# Fitting a minibinder to nitrogen regulatory protein P-II

How does a small protein grip a surface where greasy and polar groups lie side by side? This site on nitrogen regulatory protein P-II, from Pseudomonadota, spans helix, strand and loop. A binder has to cover its hydrocarbon while offering hydrogen bonds to any polar groups it shields from water.

Target sequence: MKEIKAFIRQHRIANVLQALRDLKAADISYHNITVSQVQRPLVSEDPAQQHYAMDLAEAVVSEYKLDLVCTDEVADELIGAITTAAHTGLPDAGWIFVSEVTTAIEIR

Starting minibinder, 85 residues: SEPVYYYLSVHRYIDKKGETKFGLLIARSDDEKGQYNFDDFASLEGIAPDATSEELEKIAKEYLKKFAAEDPNIVVVSFELVEAN

Co-folded model of the target and the binder:
């Protein structure tokens, strides 16, 4: 199994969530979807702004952390859909982290 | 029964066909000042592309009322309109 974590800009989260709903409707399964709003330090390609981004209390961006699990067979399709839908055309659009899940146990 | 708390955000976005769409993101907490967790994302239909924040808040709250119909005491803590372009 794979776990997919994605950090997605606030203005792209709806496109990502809709893309995931469309895939689920097409029988591309994923499970345990969680979505959290998070803050991270502002990072800019402008060198002047990068200097100011060291003030963590004053220079953050709002993002969404998306987390889900899926089988190995569908992981690449999910990753592709998330990447495409999260695209901003600008630097610092976000990250996708993919990890191997060795054991998954439902808590009852 | 204890209150259930909701953060609502409506996202005005452009779909893959280039059409304006509205998505409602619903986050839920059992603690007003605690962590709010994703509960559902829904497509809102039949909305004019230039709908105002006030119109969208009303629609979102009406949707939540149906979505959470089994919750006896819901509290909307926050509403936000997010432009996704």
């Amino acid at each position: 199994m794979k776990e997919i974590k994605a950090f997605i800009r606030q203005h792209r989260i709806a496109n990502v969530l809709q893309a995931l709903r469309d895939l689920k409707a097409a029988d591309i399964s994923y499970h345990n979807i969680t979505v959290s709003q998070v803050q991270r330090p502002l990072v800019s390609e402008d060198p002047a702004q990068q200097h100011y981004a060291m003030d963590l209390a004053e220079a953050v961006v709002s993002e969404y952390k998306l987390d889900l699990v899926c089988t190995d067979e569908v992981a690449d399709e999910l990753i592709g859909a998330i990447t495409t839908a999260a695209h901003t055309g600008l630097p610092d659009a976000g990250w996708i982290f993919v990890s191997e899940v060795t054991t998954a146990i439902e808590i009852r | 029964s204890e209150p259930v708390y909701y953060y609502l955000s409506v996202h005005r976005y452009i779909d893959k066909k280039g059409e304006t769409k509205f998505g409602l993101l619903i986050a839920r907490s059992d603690d007003e000042k605690g962590q709010y967790n994703f509960d559902d994302f829904a497509s809102l239909e039949g909305i004019a592309p230039d709908a105002t924040s006030e119109e969208l808040e009303k629609i979102a709250k009406e949707y939540l009322k149906k979505f959470a119909a089994e919750d006896p005491n819901i509290v909307v803590v926050s509403f936000e309109l997010v432009e996704a372009n």

Every structure here is a computer model, and every effect on binding is predicted from those models rather than measured. Each round mutates the running best and is compared with it.

## Round 1: N37I

What happens when Asn37, in the binder's third strand, becomes isoleucine?

Prediction: N37I comes out behind, and the starting design remains the running best. Asn37 only grazes target Val35, yet with isoleucine the binder cannot be placed reliably on the target. Losing a polar side chain may be the cost, though so faint a contact explains little.

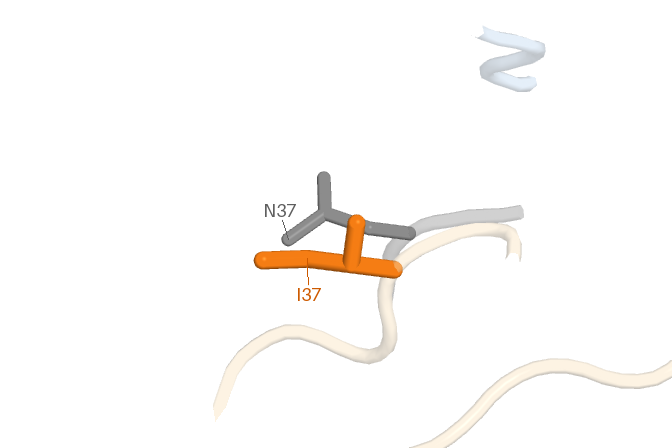
N37I, with the old side chain gray and the new one orange; target residues, blue in these close-ups, are too distant to be drawn here. Throughout, dashed lines are the polar contacts of just the one model drawn; some don't hold up in repeat predictions, and the text doesn't count them.

## Round 2: Y7K

How does the binder fare with lysine in place of Tyr7, in its first strand?

Prediction: Predicted affinity rises, and Y7K is carried forward. Neither the aromatic ring nor the flexible, positively charged lysine holds a steady contact with the target at this stage, so the contacts do not explain the gain.

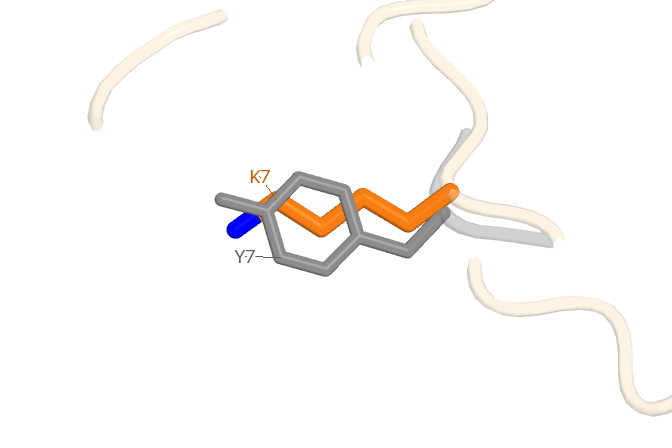
Close-up of Y7K, with no target residue near enough to draw.

## Round 3: F38M

What does trading Phe38 for methionine do in the binder's third strand?

Prediction: F38M comes out far ahead and joins the running best. Phenylalanine rests against target Val35, whereas methionine reaches both Val35 and Leu17, with its backbone hydrogen-bonded to that of Val35.

Elsewhere, binder Tyr36 gains a backbone hydrogen bond with target Gln37, binder Gln35 settles against target Ser36, and binder Tyr13 hydrogen-bonds to target Gln18, which loses its packing with binder Phe41. A flexible hydrophobic chain plausibly fits between the target's helix and strand better than a rigid ring, letting the two backbones pair more fully.

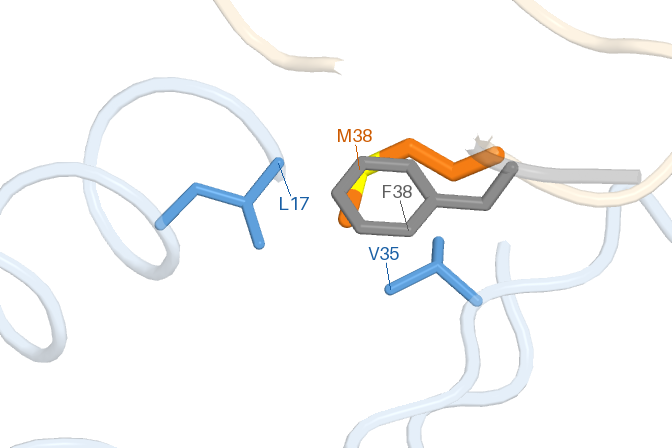
F38M beside target Leu17 and Val35.

## Round 4: N37T

What if the binder's third strand carries threonine instead of Asn37?

Prediction: Predicted affinity holds about level, so N37T is not kept. Asparagine brushes target Val35 and Ser36, and threonine adds only a glancing contact with Thr34. Threonine branches near the backbone as isoleucine does, which suggests that isoleucine's trouble lies in its greater size or lack of polarity.

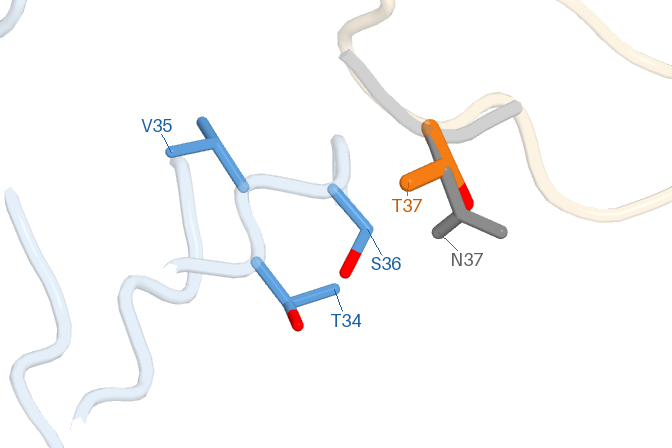
N37T with target Thr34, Val35 and Ser36.

## Round 5: Y36F

What follows when Tyr36, in a binder loop, loses its hydroxyl to become phenylalanine?

Prediction: Y36F roughly ties with the running best, and tyrosine stays. Both residues make the same backbone-to-backbone hydrogen bond with target Gln37, so the hydroxyl appears dispensable.

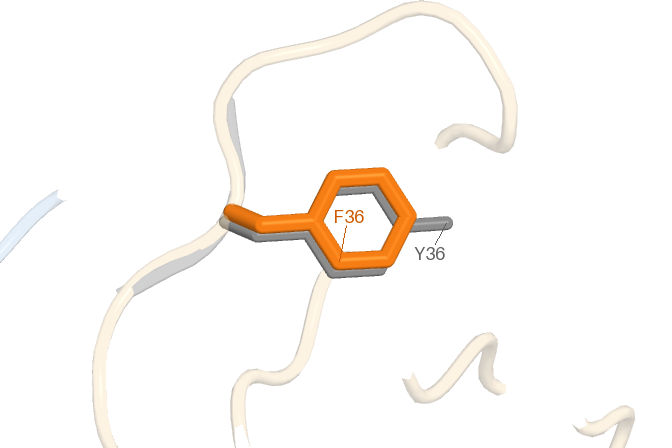
Close-up of Y36F, with no target residue within drawing range.

## Round 6: A84L

How does leucine compare with Ala84, in the loop at the binder's C-terminal end?

Prediction: Predicted affinity falls sharply, and A84L is set aside. Alanine lightly touches target His11, Arg12 and Asn15, while the leucine variant has no dependable binding arrangement. There may be too little room here for a larger side chain.

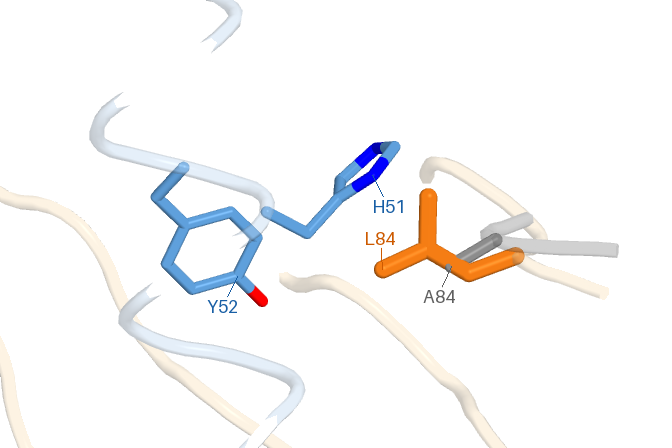
A84L, with the old binder overlaid on the new pose and target His51 and Tyr52 drawn.

## Round 7: Y13R

What is the effect of replacing Tyr13, in the binder's first strand, with arginine?

Prediction: Y13R comes out ahead and is adopted. Tyrosine lies against target Ala14, Asn15 and Gln18 and hydrogen-bonds to Gln18. Arginine keeps only the packing with Asn15 and Gln18, while binder Ala84 gains a backbone hydrogen bond to target Asn15. A long, flexible chain with a polar tip may suit these amides and let the neighboring part of the binder settle.

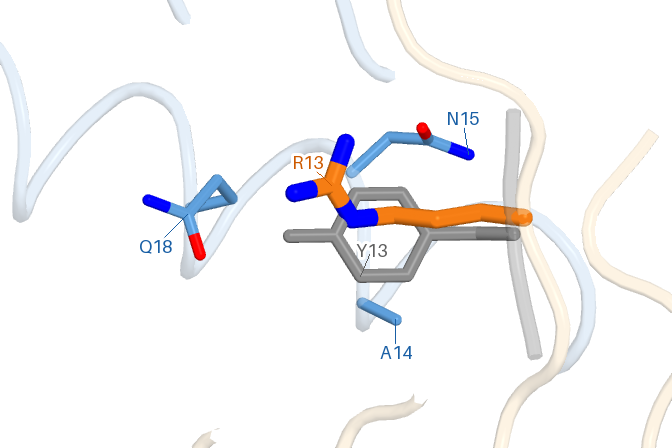
Y13R alongside target Ala14, Asn15 and Gln18.

## Round 8: F41A

What happens if Phe41, in the binder's third strand, becomes alanine?

Prediction: F41A comes out far behind, so phenylalanine remains. Its ring nestles against target Ala14, Leu17 and Arg21, and its backbone hydrogen-bonds to Arg21. With alanine, no convincing complex emerges. A methyl group probably covers too little of this helix face.

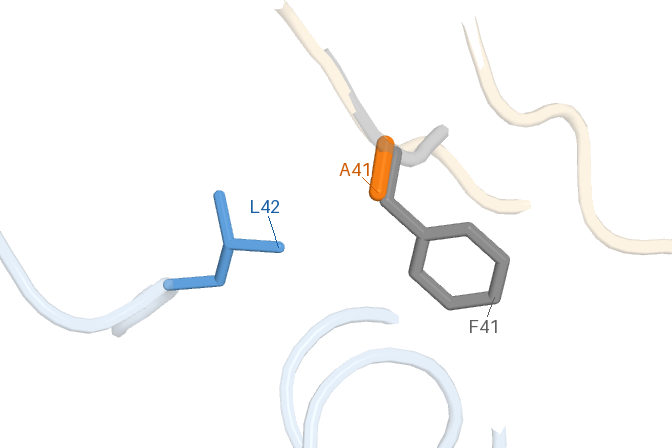
F41A, with the old binder superimposed on the new pose and target Leu42 drawn.

## Round 9: Y36R

How does arginine fare in place of the binder's loop residue Tyr36?

Prediction: Predicted affinity falls steeply, and Y36R is dropped. Tyrosine pairs its backbone with that of target Gln37, but the arginine variant's placement is uncertain. Since phenylalanine is tolerated, an aromatic ring may help hold this loop in shape for pairing. A side chain can matter even when the backbone makes the contact.

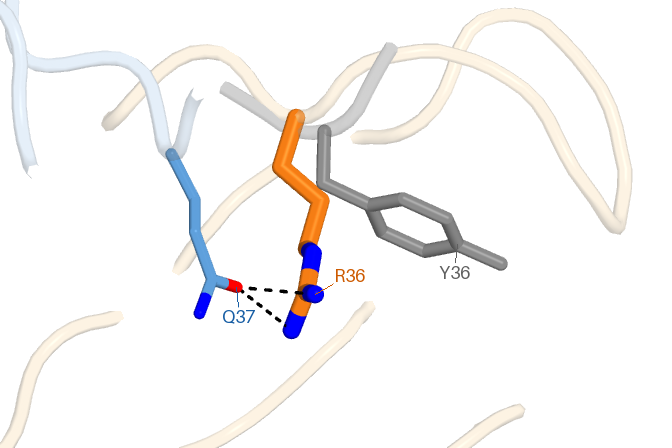
Y36R next to target Gln37.

## Round 10: R13E

What does reversing the charge at binder position 13, from arginine to glutamate, do?

Prediction: The variant comes out far behind, and Arg13 stays. Arginine leans on target Asn15 and Gln18, whereas glutamate yields no trustworthy pose. Neutral tyrosine also supports a complex, so positive charge is not essential. Glutamate may be too short, or its carboxylate too costly to withdraw from water.

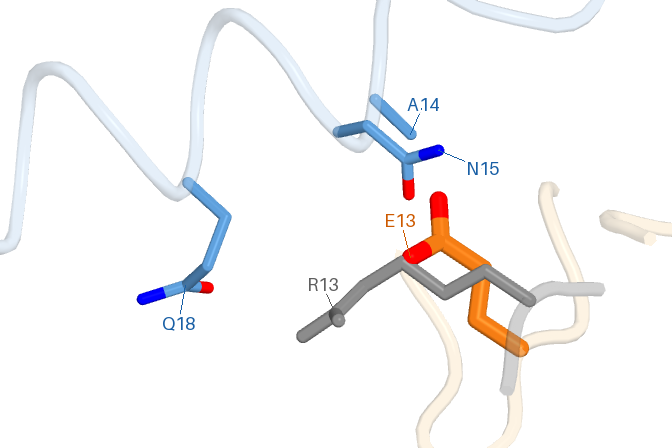
R13E with target Ala14, Asn15 and Gln18.

## Round 11: H11Y and D31E

What results when the binder's first-strand His11 becomes tyrosine and its loop residue Asp31 becomes glutamate?

Prediction: Together they come out far behind, and neither is kept. Histidine sits against target Ala14, and tyrosine reaches Ile13 as well. Binder position 31 has no lasting target contact either way. Binder Lys7 gains a hydrogen bond to target Gln37, but binder Val82 loses its packing against target Gln10. The larger ring might shift the interface, though the two mutations cannot be judged separately.

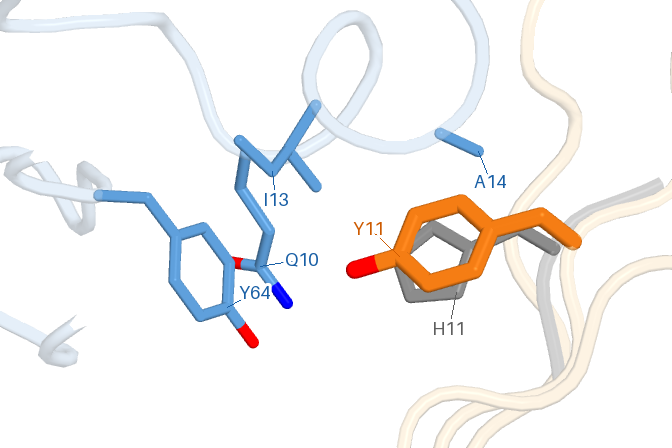
H11Y among target Gln10, Ile13, Ala14 and Tyr64.

## Round 12: F41M

How does methionine compare with Phe41 in the binder's third strand?

Prediction: F41M brings a large fall in predicted affinity and is not retained. The ring's fit against target Ala14, Leu17 and Arg21 gives way to a complex that cannot be modelled with confidence. The swap favored at binder position 38 does not transfer here, perhaps because this patch needs a broad, flat partner.

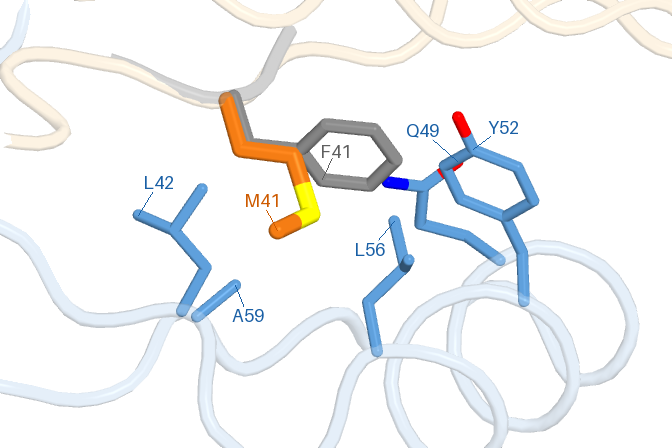
F41M, with the old binder laid over the new pose and target Leu42, Gln49, Tyr52, Leu56 and Ala59 drawn.

## Round 13: F41L and A84Q

What if leucine replaces the binder's Phe41 while glutamine replaces Ala84 in its terminal loop?

Prediction: The pair comes out far behind, leaving the running best unchanged. Beforehand, Phe41 covers target Ala14, Leu17 and Arg21, and Ala84 makes a backbone hydrogen bond to target Asn15. Afterward, the binder has no reliable position. Either mutation could be responsible, since other substitutions at each position also fare poorly alone.

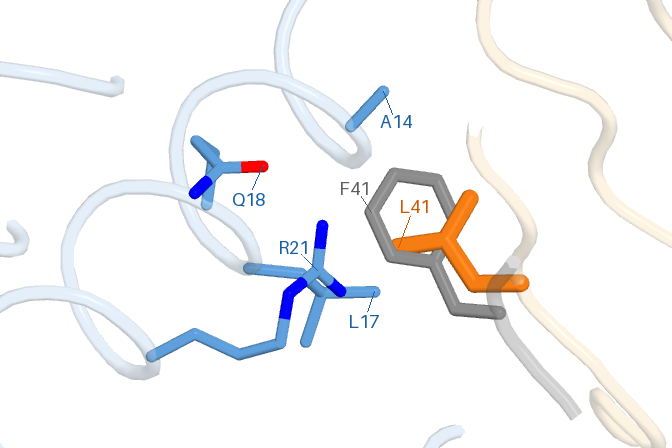
F41L with target Ala14, Leu17, Gln18 and Arg21.

## Round 14: G23N and A27L

What comes of changing Gly23 to asparagine and Ala27 to leucine, both in the binder's second strand?

Prediction: Predicted affinity rises, and both mutations enter the running best. Neither original residue engages the target steadily. Leu27 now presses against target Gln37 and Tyr64, while Asn23 skims target Ala14, Gln18 and Arg21. Binder Lys7 gains a hydrogen bond to target Gln37, and binder Leu25 loses its packing with target Ile13. Leucine's added hydrophobic contact is a plausible cause, but neither mutation is tested alone.

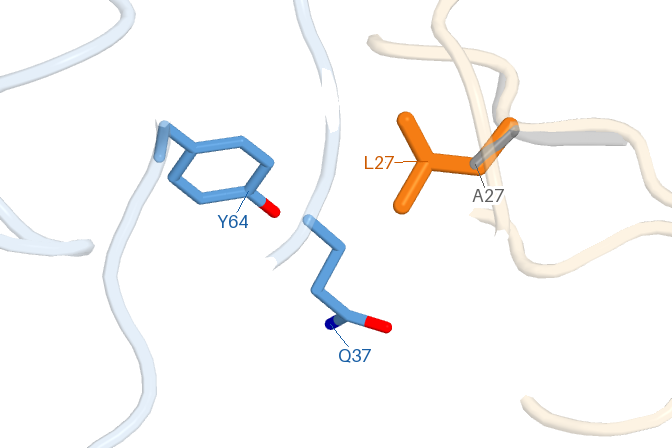
A27L beside target Gln37 and Tyr64.

## Round 15: S43T

What does threonine do in place of Ser43, in the binder's third strand?

Prediction: S43T finishes about even, and serine is retained. Each residue hydrogen-bonds to target Arg21. Both offer a hydroxyl, and threonine's extra methyl group seems to add little.

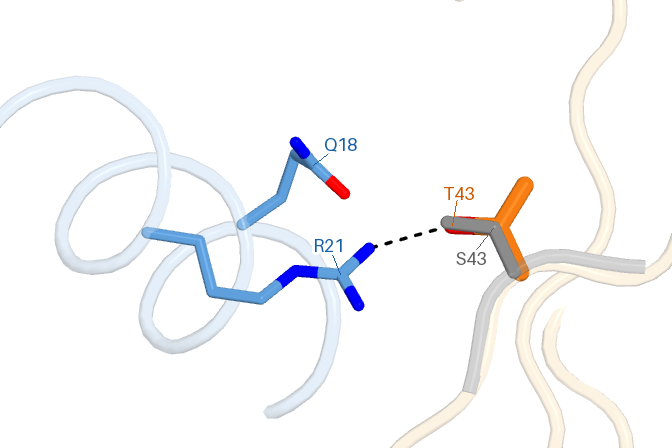
S43T near target Gln18 and Arg21.

## Round 16: Q35E

How does the binder respond when its loop residue Gln35 becomes glutamate?

Prediction: Predicted affinity is essentially unchanged, and Q35E is not adopted. Glutamine hydrogen-bonds to the backbone of target Gln37. Glutamate, whose charged side chain cannot donate a hydrogen bond, merely grazes target Ser36. The lost bond apparently contributes little, perhaps because water can replace it.

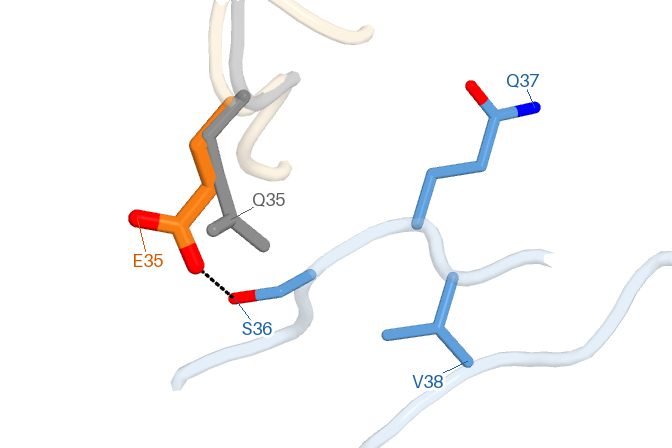
Q35E with target Ser36, Gln37 and Val38.

## Round 17: N37T

How does threonine compare with binder Asn37 now that Arg13, Asn23 and Leu27 are present?

Prediction: N37T again comes out about level, and asparagine stays. Asn37 by now hydrogen-bonds to target Ser36, whereas threonine rests against it. Binder Gln35 also packs against target Ser36 and gives up its bond to the backbone of target Gln37. The exchanges appear to balance.

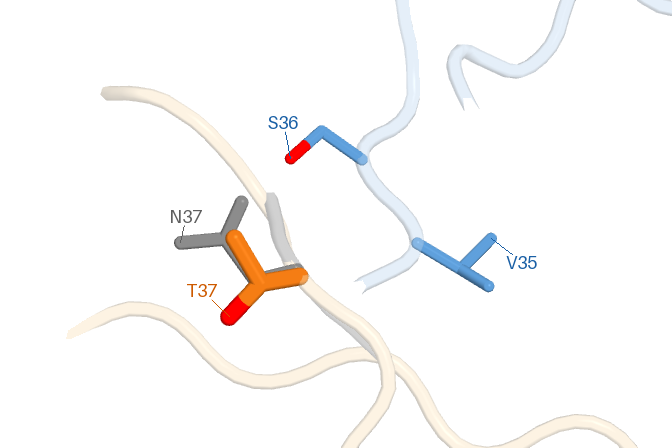
N37T beside target Val35 and Ser36.

## Which design ranks highest?

The overall best is the design from round 14, carrying Y7K, Y13R, G23N, A27L and F38M. It comes out far ahead of the start in the prediction, and its interface is modelled with confidence.

Final sequence: SEPVYYKLSVHRRIDKKGETKFNLLILRSDDEKGQYNMDDFASLEGIAPDATSEELEKIAKEYLKKFAAEDPNIVVVSFELVEAN

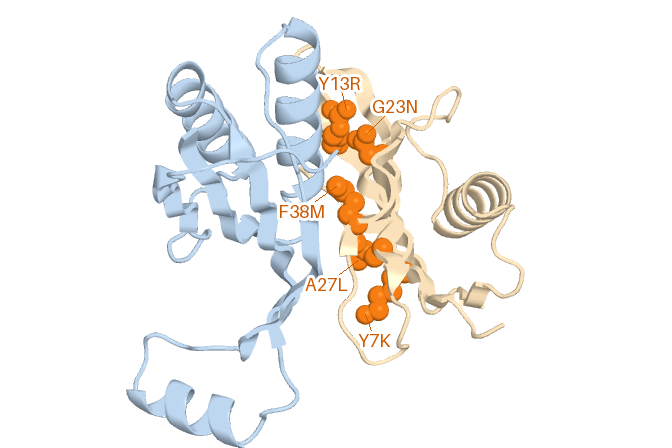
The whole final complex, with the target pale blue, the binder pale orange and the side chains that differ from the start as orange spheres.

## What does this target want from a binder?

Against the target's helix, the predictions favor phenylalanine at binder position 41, covering target Ala14, Leu17 and Arg21, and a long arginine at 13, which in the final model lies along target Asn15 and Gln18 and hydrogen-bonds to the latter. Along the target's strand, they favor a flexible methionine at binder position 38 and an aromatic residue at 36, whose backbones pair with target Val35 and Gln37 respectively.

They also favor a small residue at binder position 84, lysine at 7, and Leu27 together with Asn23, the leucine joining binder Leu25 against target Tyr64. Small polar side chains serve at binder positions 37 and 43, and position 35 accepts glutamine or glutamate.

The predictions argue against giving up the binder's ring at 41, and against leucine at 84, glutamate at 13, arginine at 36, isoleucine at 37 and the combination of H11Y with D31E.